Mutating a nanobody against a STAS domain-containing protein

The target is a STAS domain-containing protein from Geodermatophilaceae.

Target sequence: MTTTPAGRGIVRLLNTADGRALCLAGEVDADAVDAFLRRYGREPVRVDRIDAGSVTWLSEPAVDLVLDHLDAAGRAGRPVACSGPPQVRRLLAGGHASRTVPTEEGPAHPWT

Starting nanobody, numbered sequentially along the chain: EVQLVESGGGLVQAGGSLRLSCVASGIDVSESYLAWYRQPPGNERDWVATIGAVGIFYADSVKGRFTVSRDNAKNTLYLQMNSLEPEDTATYYCWDQFDDIWGQGTLVTVSS

Modelled complex:
């Protein structure tokens, strides 16, 4: 019934006139992510944008790959746009929410 | 569809504090990658802070003085600005990284 997806996605780095892009397309499974990490290393690379516009599905490792690149860019003070269809946005947001510690106004602590 | 509305700006004396709000619709703040930017008069828009997957990142110029937080029940992102300086005078914008949507901005003027 349920099997390993036969679909094949890619993740690659493209150098464009507007800078380096992390591009994802298709059904990005763990094998596609592993191939990318073997080629480019496990540390996030510097990118100027992330393009998931042709993605149909992201595995959990693919979500982690994208989020790691977004965080690296944000940590470097250069947050980048991440484009993609609404279902991709929701997958990324789900991973984002599980990682961050929510905070609201009015804690018992005084401000810093 | 996606809309961000900033508020809370105003005139404040140096050393004072303000809290800005960014109310979102069409997205859940708890699942979003959001940022604060500012545009000083006559200058380019500068990055201030980002809520990322593993934490919140701040520009060096505001670290220790500004704090980002969110209230998921109100679908609102906050920027608490303390120890304000005249150089913090700017229009402050909220940015939705996934949809590349900006709010209209709220003006903060810090007088000496």
């Amino acid at each position: 019934m349920t099997t390993t997806p036969a679909g094949r996605g890619i993740v690659r780095l493209l150098n464009t006139a507007d800078g380096r892009a992390l591009c994802l397309a298709g059904e990005v499974d763990a094998d596609a992510v592993d191939a990318f990490l073997r080629r480019y290393g496990r540390e996030p690379v510097r990118v100027d944008r992330i393009d998931a516009g042709s993605v149909t599905w992201l595995s959990e490792p693919a979500v982690d790959l994208v989020l790691d690149h977004l965080d690296a860019a944000g940590r470097a003070g250069r947050p980048v746009a991440c484009s993609g269809p609404p279902q991709v946005r929701r997958l990324l947001a789900g991973g984002h929410a599980s990682r961050t510690v929510p905070t609201e106004e009015g804690p018992a602590h005084p401000w810093t | 569809e996606v809309q961000l509305v900033e508020s809370g700006g105003g005139l404040v004396q140096a050393g004072g504090s303000l809290r800005l709000s960014c109310v979102a619709s069409g997205i859940d703040v708890s699942e979003s990658y959001l940022a604060w930017y500012r545009q000083p008069p006559g200058n380019e828009r500068d990055w201030v802070a980002t809520i990322g997957a593993v934490g919140i990142f701040y520009a060096d110029s505001v670290k220790g003085r500004f704090t980002v937080s969110r209230d998921n029940a109100k679908n609102t992102l906050y920027l608490q600005m303390n120890s304000l300086e005249p150089e913090d005078t700017a229009t402050y914008y909220c940015w939705d990284q996934f949809d590349d949507i900006w709010g209209q901005g709220t003006l903060v003027t810090v007088s000496s």

All structures and binding outcomes described here come from computation, and none is an experimental measurement.

We begin with A53L, in the binder's CDR2, and the variant comes out far behind the starting design in the prediction. A53 lies against target L67 and H96, while its backbone hydrogen bonds to target D71 and to the backbone of target T100. With leucine, the model finds no reliable binding pose. A plausible reading is that this arrangement of the loop leaves too little room for a larger side chain. The starting design remains the template, the best design so far, on which each new mutation is made and against which it is judged.

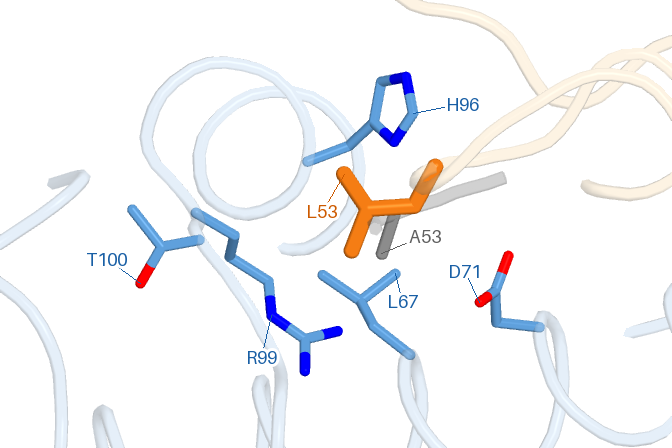
A53L, with the old side chain in gray, the new one in orange, and target residues, including L67, D71 and H96, in blue. Only one of the repeated predictions is pictured each time, with dashes for its possible hydrogen bonds; only those that persist from model to model count as bonds in the text.

With V54R, at the neighbouring CDR2 position, the modelled interface improves. Valine rests against target D71 and hydrogen bonds to it through the backbone. Arginine keeps that bond and forms salt bridges with D68 and D71, acidic residues about a turn apart on a target helix. A long, positively charged side chain suits such a patch, which probably explains the gain. The binder also shifts, bringing its framework Y37 against target P79 and its D100 against target A81. V54R is carried forward into the template.

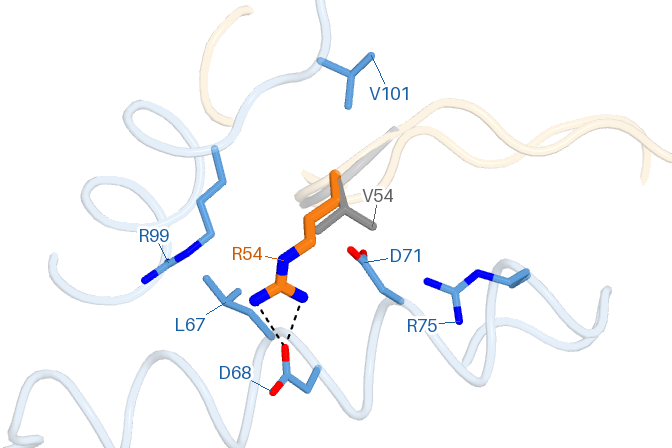
V54R, shown with target residues including L67, D68, D71 and R75.

Y33F, in CDR1, is level with the template by the score. The tyrosine touches target L67 and hydrogen bonds to the backbone of target L92. Phenylalanine lacks the hydroxyl for that bond, but its ring contacts L67, L92 and H96. Elsewhere, the backbone of binder G52 bonds to target H96, and binder D96 pairs with target R89. In this pose the hydroxyl seems dispensable, or its loss is offset by the new contacts. The template keeps Y33.

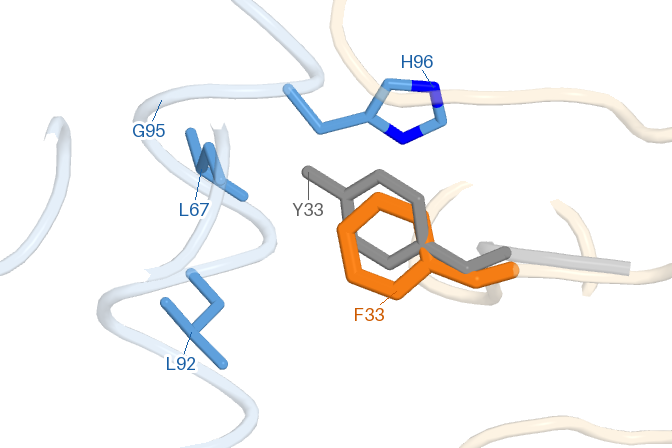
Y33F, shown with target L67, L92, G95 and H96.

The CDR2 mutation F57T is inferior by the score. The phenylalanine ring covers target D71, G74 and R75, whereas threonine only grazes D71. Glycine has no side chain, so G74 leaves an open stretch of helix on which a flat ring can lie, and threonine is probably too short to cover it. The pose changes too: framework W47 moves from target G77 and P79 onto G74 and R75, and the bond to the target's L92 backbone passes from binder Y33 to binder A53. F57 stays.

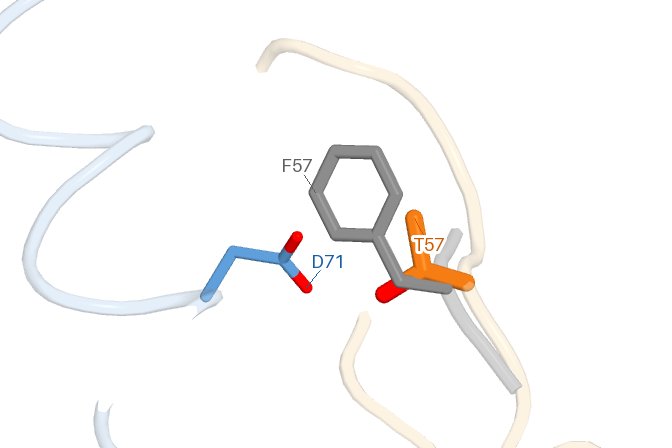
F57T, with the old binder laid onto the new pose and target D71 drawn.

R54L comes out behind in the prediction. Leucine still touches target D71, but the salt bridges to D68 and D71 and the backbone hydrogen bond to D71 disappear. Binder Y33 also loses its bond to the target's L92 backbone. Valine and leucine both trail arginine here, which suggests that this acidic patch rewards positive charge more than hydrophobic contact. R54 is retained.

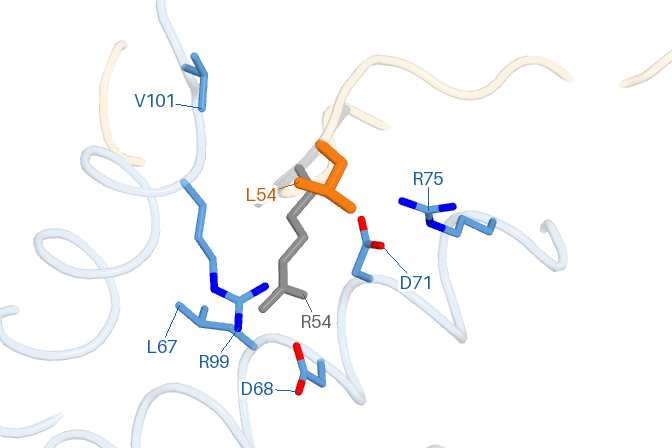
R54L, shown with target residues including L67, D68, D71 and R75.

With G52Y, also in CDR2, the modelled interface deteriorates. Glycine makes only marginal contact with target D71, while tyrosine lies against target L70 and hydrogen bonds to its backbone. The binder moves, and its E31 meets target R90 while its Y33 and A53 meet target A93. However, the backbones of binder A53 and R54 both lose their bonds to D71, and binder D100 leaves target A81. The large ring appears to win its own contacts at the expense of its neighbours, so the template keeps glycine.

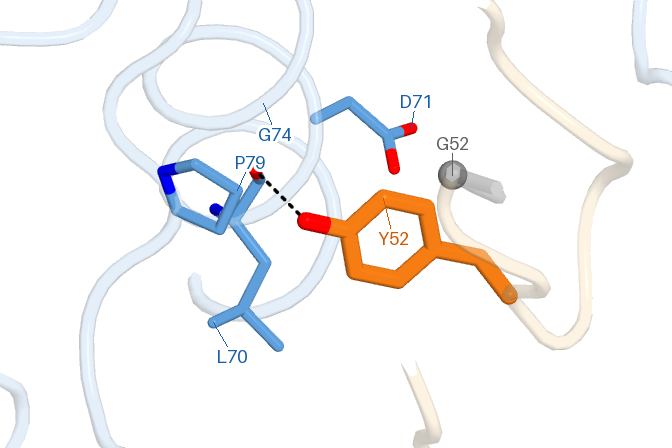
G52Y, shown with target L70, D71, G74 and P79.

A53L is now made on the template that carries R54, and this variant is far superior by the score. The alanine touches target L67 and bonds to target D71 through its backbone. In a shifted pose, leucine reaches target L92 and A93, a nonpolar surface on another helix that suits its hydrophobic side chain. Binder Y33 gives up the L92 backbone to lie against D71 and hydrogen bond with it, and binder R54 trades its backbone bond to D71 for a bond to the backbone of target L67.

The same mutation did very poorly on the starting design, and the only sequence difference between the two backgrounds is V54R. Perhaps arginine anchors the loop in a position from which leucine can find room. The effect of a mutation can depend on its neighbours, so a rejected substitution may deserve another test once they change. A53L joins V54R in the template.

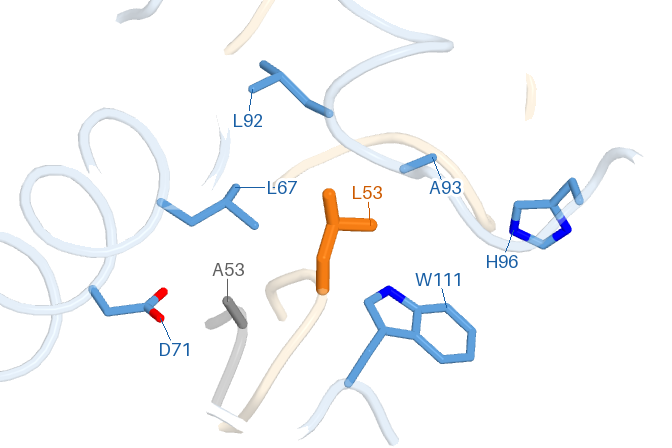
A53L on the R54 template, shown with target residues including L67, D71, L92 and A93.

I27Y, in CDR1, is inferior by the score. Isoleucine only brushes target R89, and tyrosine makes no consistent contact with the target. So small a change in contacts does not explain the decline, although an effect on the shape of the loop is possible. I27 is kept.

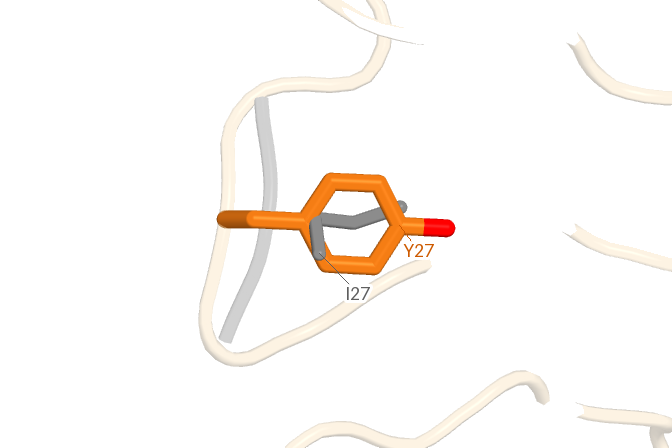
I27Y, with the old binder laid onto the new pose and no target residue near enough to be drawn.

In CDR3, F98S comes out far behind in the prediction. The phenylalanine sits among target L70, C82, R89 and L92, a largely hydrophobic group to which the long arginine side chain can add its own nonpolar surface. With small, polar serine, the model cannot place the binder with confidence. The ring is probably a central anchor of the interface, and it remains in the template.

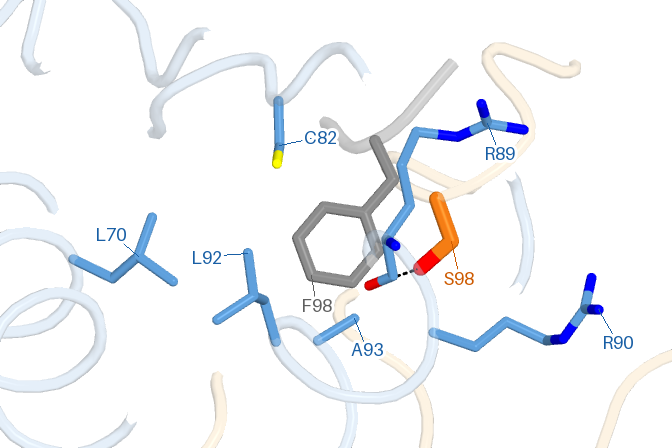
F98S, shown with target residues including L70, C82, R89 and L92.

With W95M, another CDR3 mutation, the modelled interface deteriorates sharply. Tryptophan spans target P79, V80 and A81, a loop stretch of small nonpolar residues, while methionine keeps only a faint contact with P79. As the pose shifts, binder Y33 leaves target L67 and D71 and bonds to the L70 backbone, and binder L53 meets L67. Methionine is hydrophobic too, so what is missing is likely the broad, rigid face of the indole ring. W95 stays.

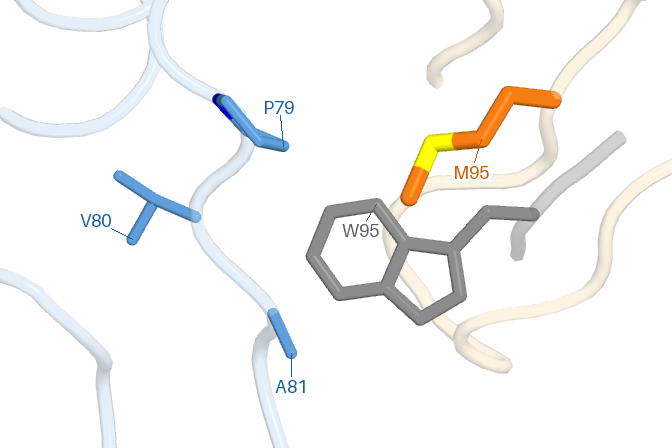
W95M, shown with target P79, V80 and A81.

Y33I is far inferior by the score. In the current template, tyrosine lies across target L67, L70 and D71 and hydrogen bonds to D71, whereas isoleucine scarcely reaches L70. The binder shifts and CDR3 suffers as well: W95 loses target V80, F98 loses target L70, and Q97 loses its backbone pairing with target C82. This suggests that the ring at position 33 helps hold the whole binder in register. The mutation is discarded.

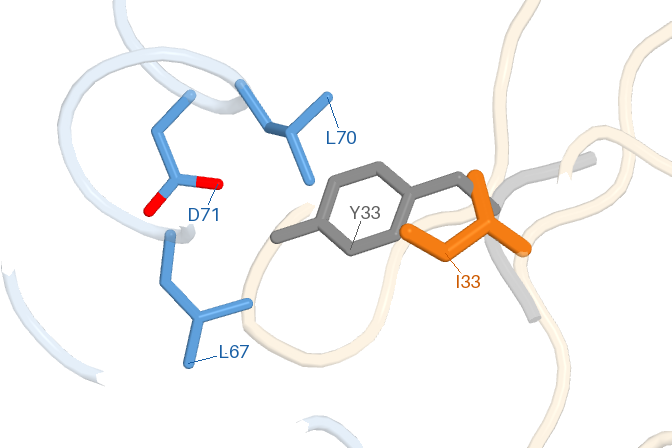
Y33I, shown with target L67, L70 and D71.

F57L comes out far behind in the prediction. Leucine keeps the contacts with target G74 and R75 and loses only the one with D71. The contacts alone do not account for so large a drop, especially since threonine retained less and cost less on an earlier template. Both replacements remove the aromatic ring, so its flat shape may be what this part of the helix favors. The template keeps F57.

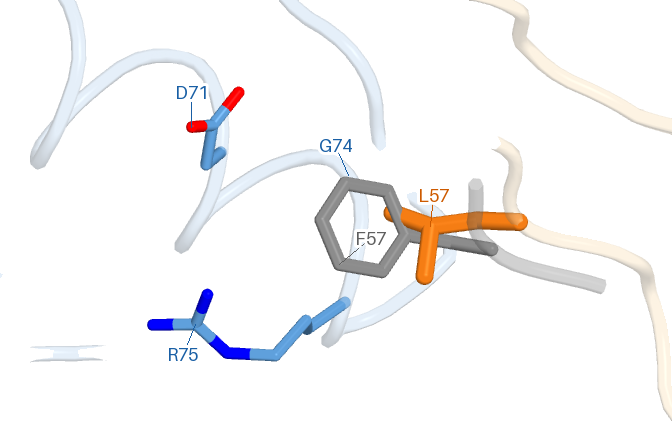
F57L, shown with target D71, G74 and R75.

The modelled interface also deteriorates greatly with Y33V. Valine has no lasting contact with the target, so the tyrosine's packing on L67, L70 and D71 and its hydrogen bond all vanish. Again the damage spreads to CDR3, where W95 loses target P79 and V80, and Q97 loses its backbone bond to target C82. Like isoleucine, valine branches close to the backbone and is probably too short to reach across the helix. Y33 is retained.

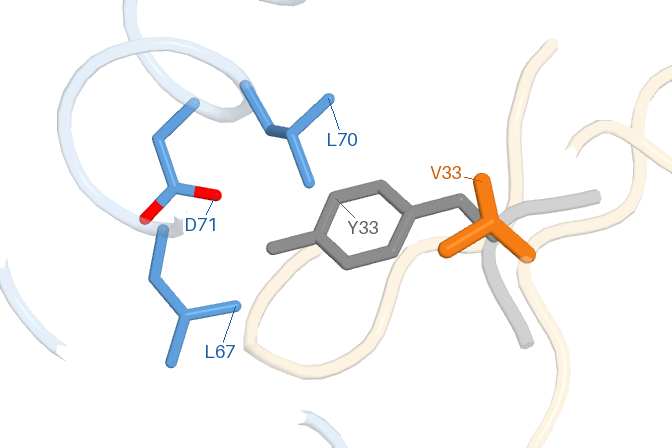
Y33V, shown with target L67, L70 and D71.

T50D, in CDR2, is far inferior by the score. Threonine makes only light contact with target P79, yet with aspartate no dependable pose emerges. The loss of that contact hardly explains the result. One possibility is that a negative charge is costly beside the nonpolar proline, where it may be partly shielded from water without a partner. T50 stays.

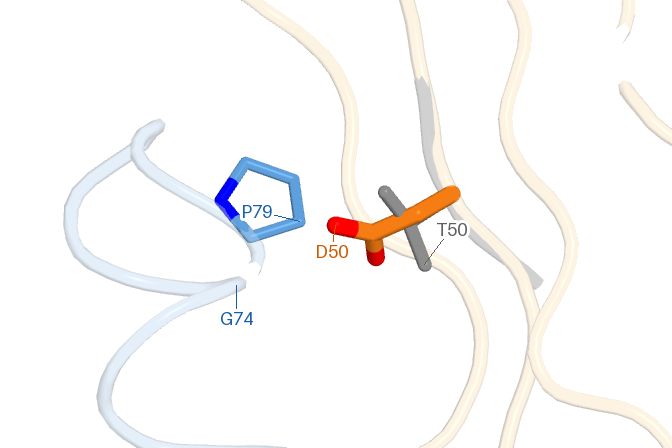
T50D, with the variant laid onto the earlier design's pose and target G74 and P79 drawn.

Y33M comes out behind in the prediction, though by less than the isoleucine and valine variants. Methionine keeps the contact with target L70 but loses L67 and D71, including the hydrogen bond. Binder S32 and D96 gain polar contacts with target R89 and binder L53 reaches L67, while binder F98 loses L70 and L92. A long, flexible side chain seems to replace part of the ring's reach. Only phenylalanine has matched tyrosine here, and that was before A53L changed the pose. The template keeps Y33.

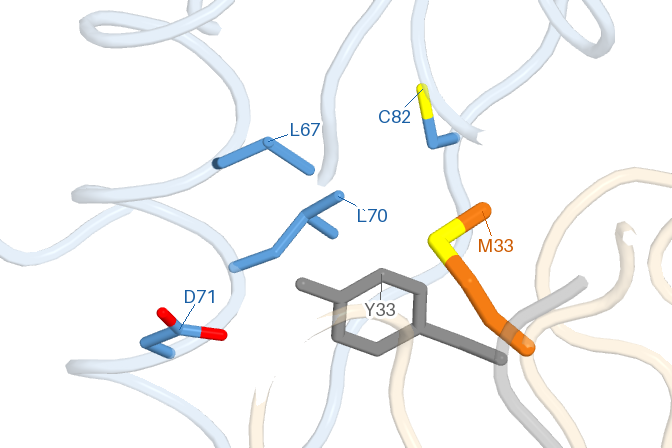
Y33M, shown with target L67, L70, D71 and C82.

With D99E, in CDR3, the modelled interface improves. Aspartate and glutamate both form a salt bridge with target R89, so the contacts do not reveal the source of the gain. Glutamate is longer by a methylene group and may reach the arginine with less strain. D99E is carried forward.

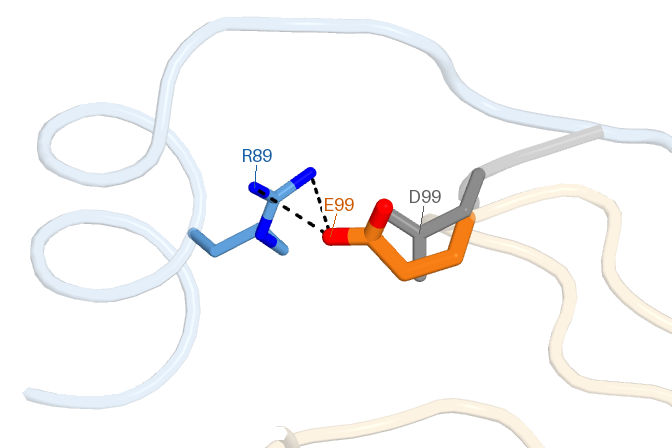
D99E, shown with target R89.

The best design overall therefore carries A53L, V54R and D99E. It is far superior to the starting nanobody by the score, and its interface is predicted with confidence.

Final sequence: EVQLVESGGGLVQAGGSLRLSCVASGIDVSESYLAWYRQPPGNERDWVATIGLRGIFYADSVKGRFTVSRDNAKNTLYLQMNSLEPEDTATYYCWDQFEDIWGQGTLVTVSS

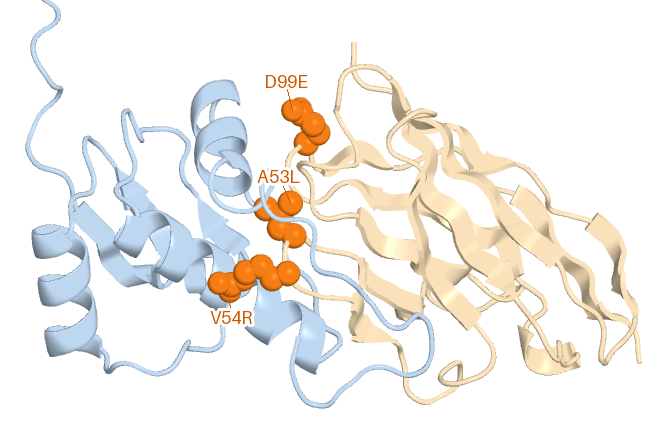
The whole final complex, with the target in pale blue, the binder in pale orange, and the side chains that differ from the start as orange spheres.

Against this target, the predictions favor aromatic side chains at four binder positions: F98 among target L70, C82, R89 and L92; W95 along target P79 to A81; F57 over target D71, G74 and R75; and Y33 across target L67, L70 and D71. They also favor complementary charges, with arginine at binder position 54 facing target D68 and D71, and glutamate in preference to aspartate at position 99 facing target R89. Leucine at position 53, beside target A93, is favored with R54 present and strongly disfavored with the original valine. Binder Q97 hydrogen bonds to the target backbone at V80 and C82, and binder E31, Y37, W47 and D100 add packing, but no variant tests their importance.

The changes to avoid, according to the predictions, are smaller or nonaromatic replacements for the four rings, a hydrophobic residue in place of R54, aspartate at position 50, and tyrosine at position 27 or 52. The favored binder lays broad rings on the target's helix and loop surfaces and meets the charged residues around them with long side chains of opposite charge.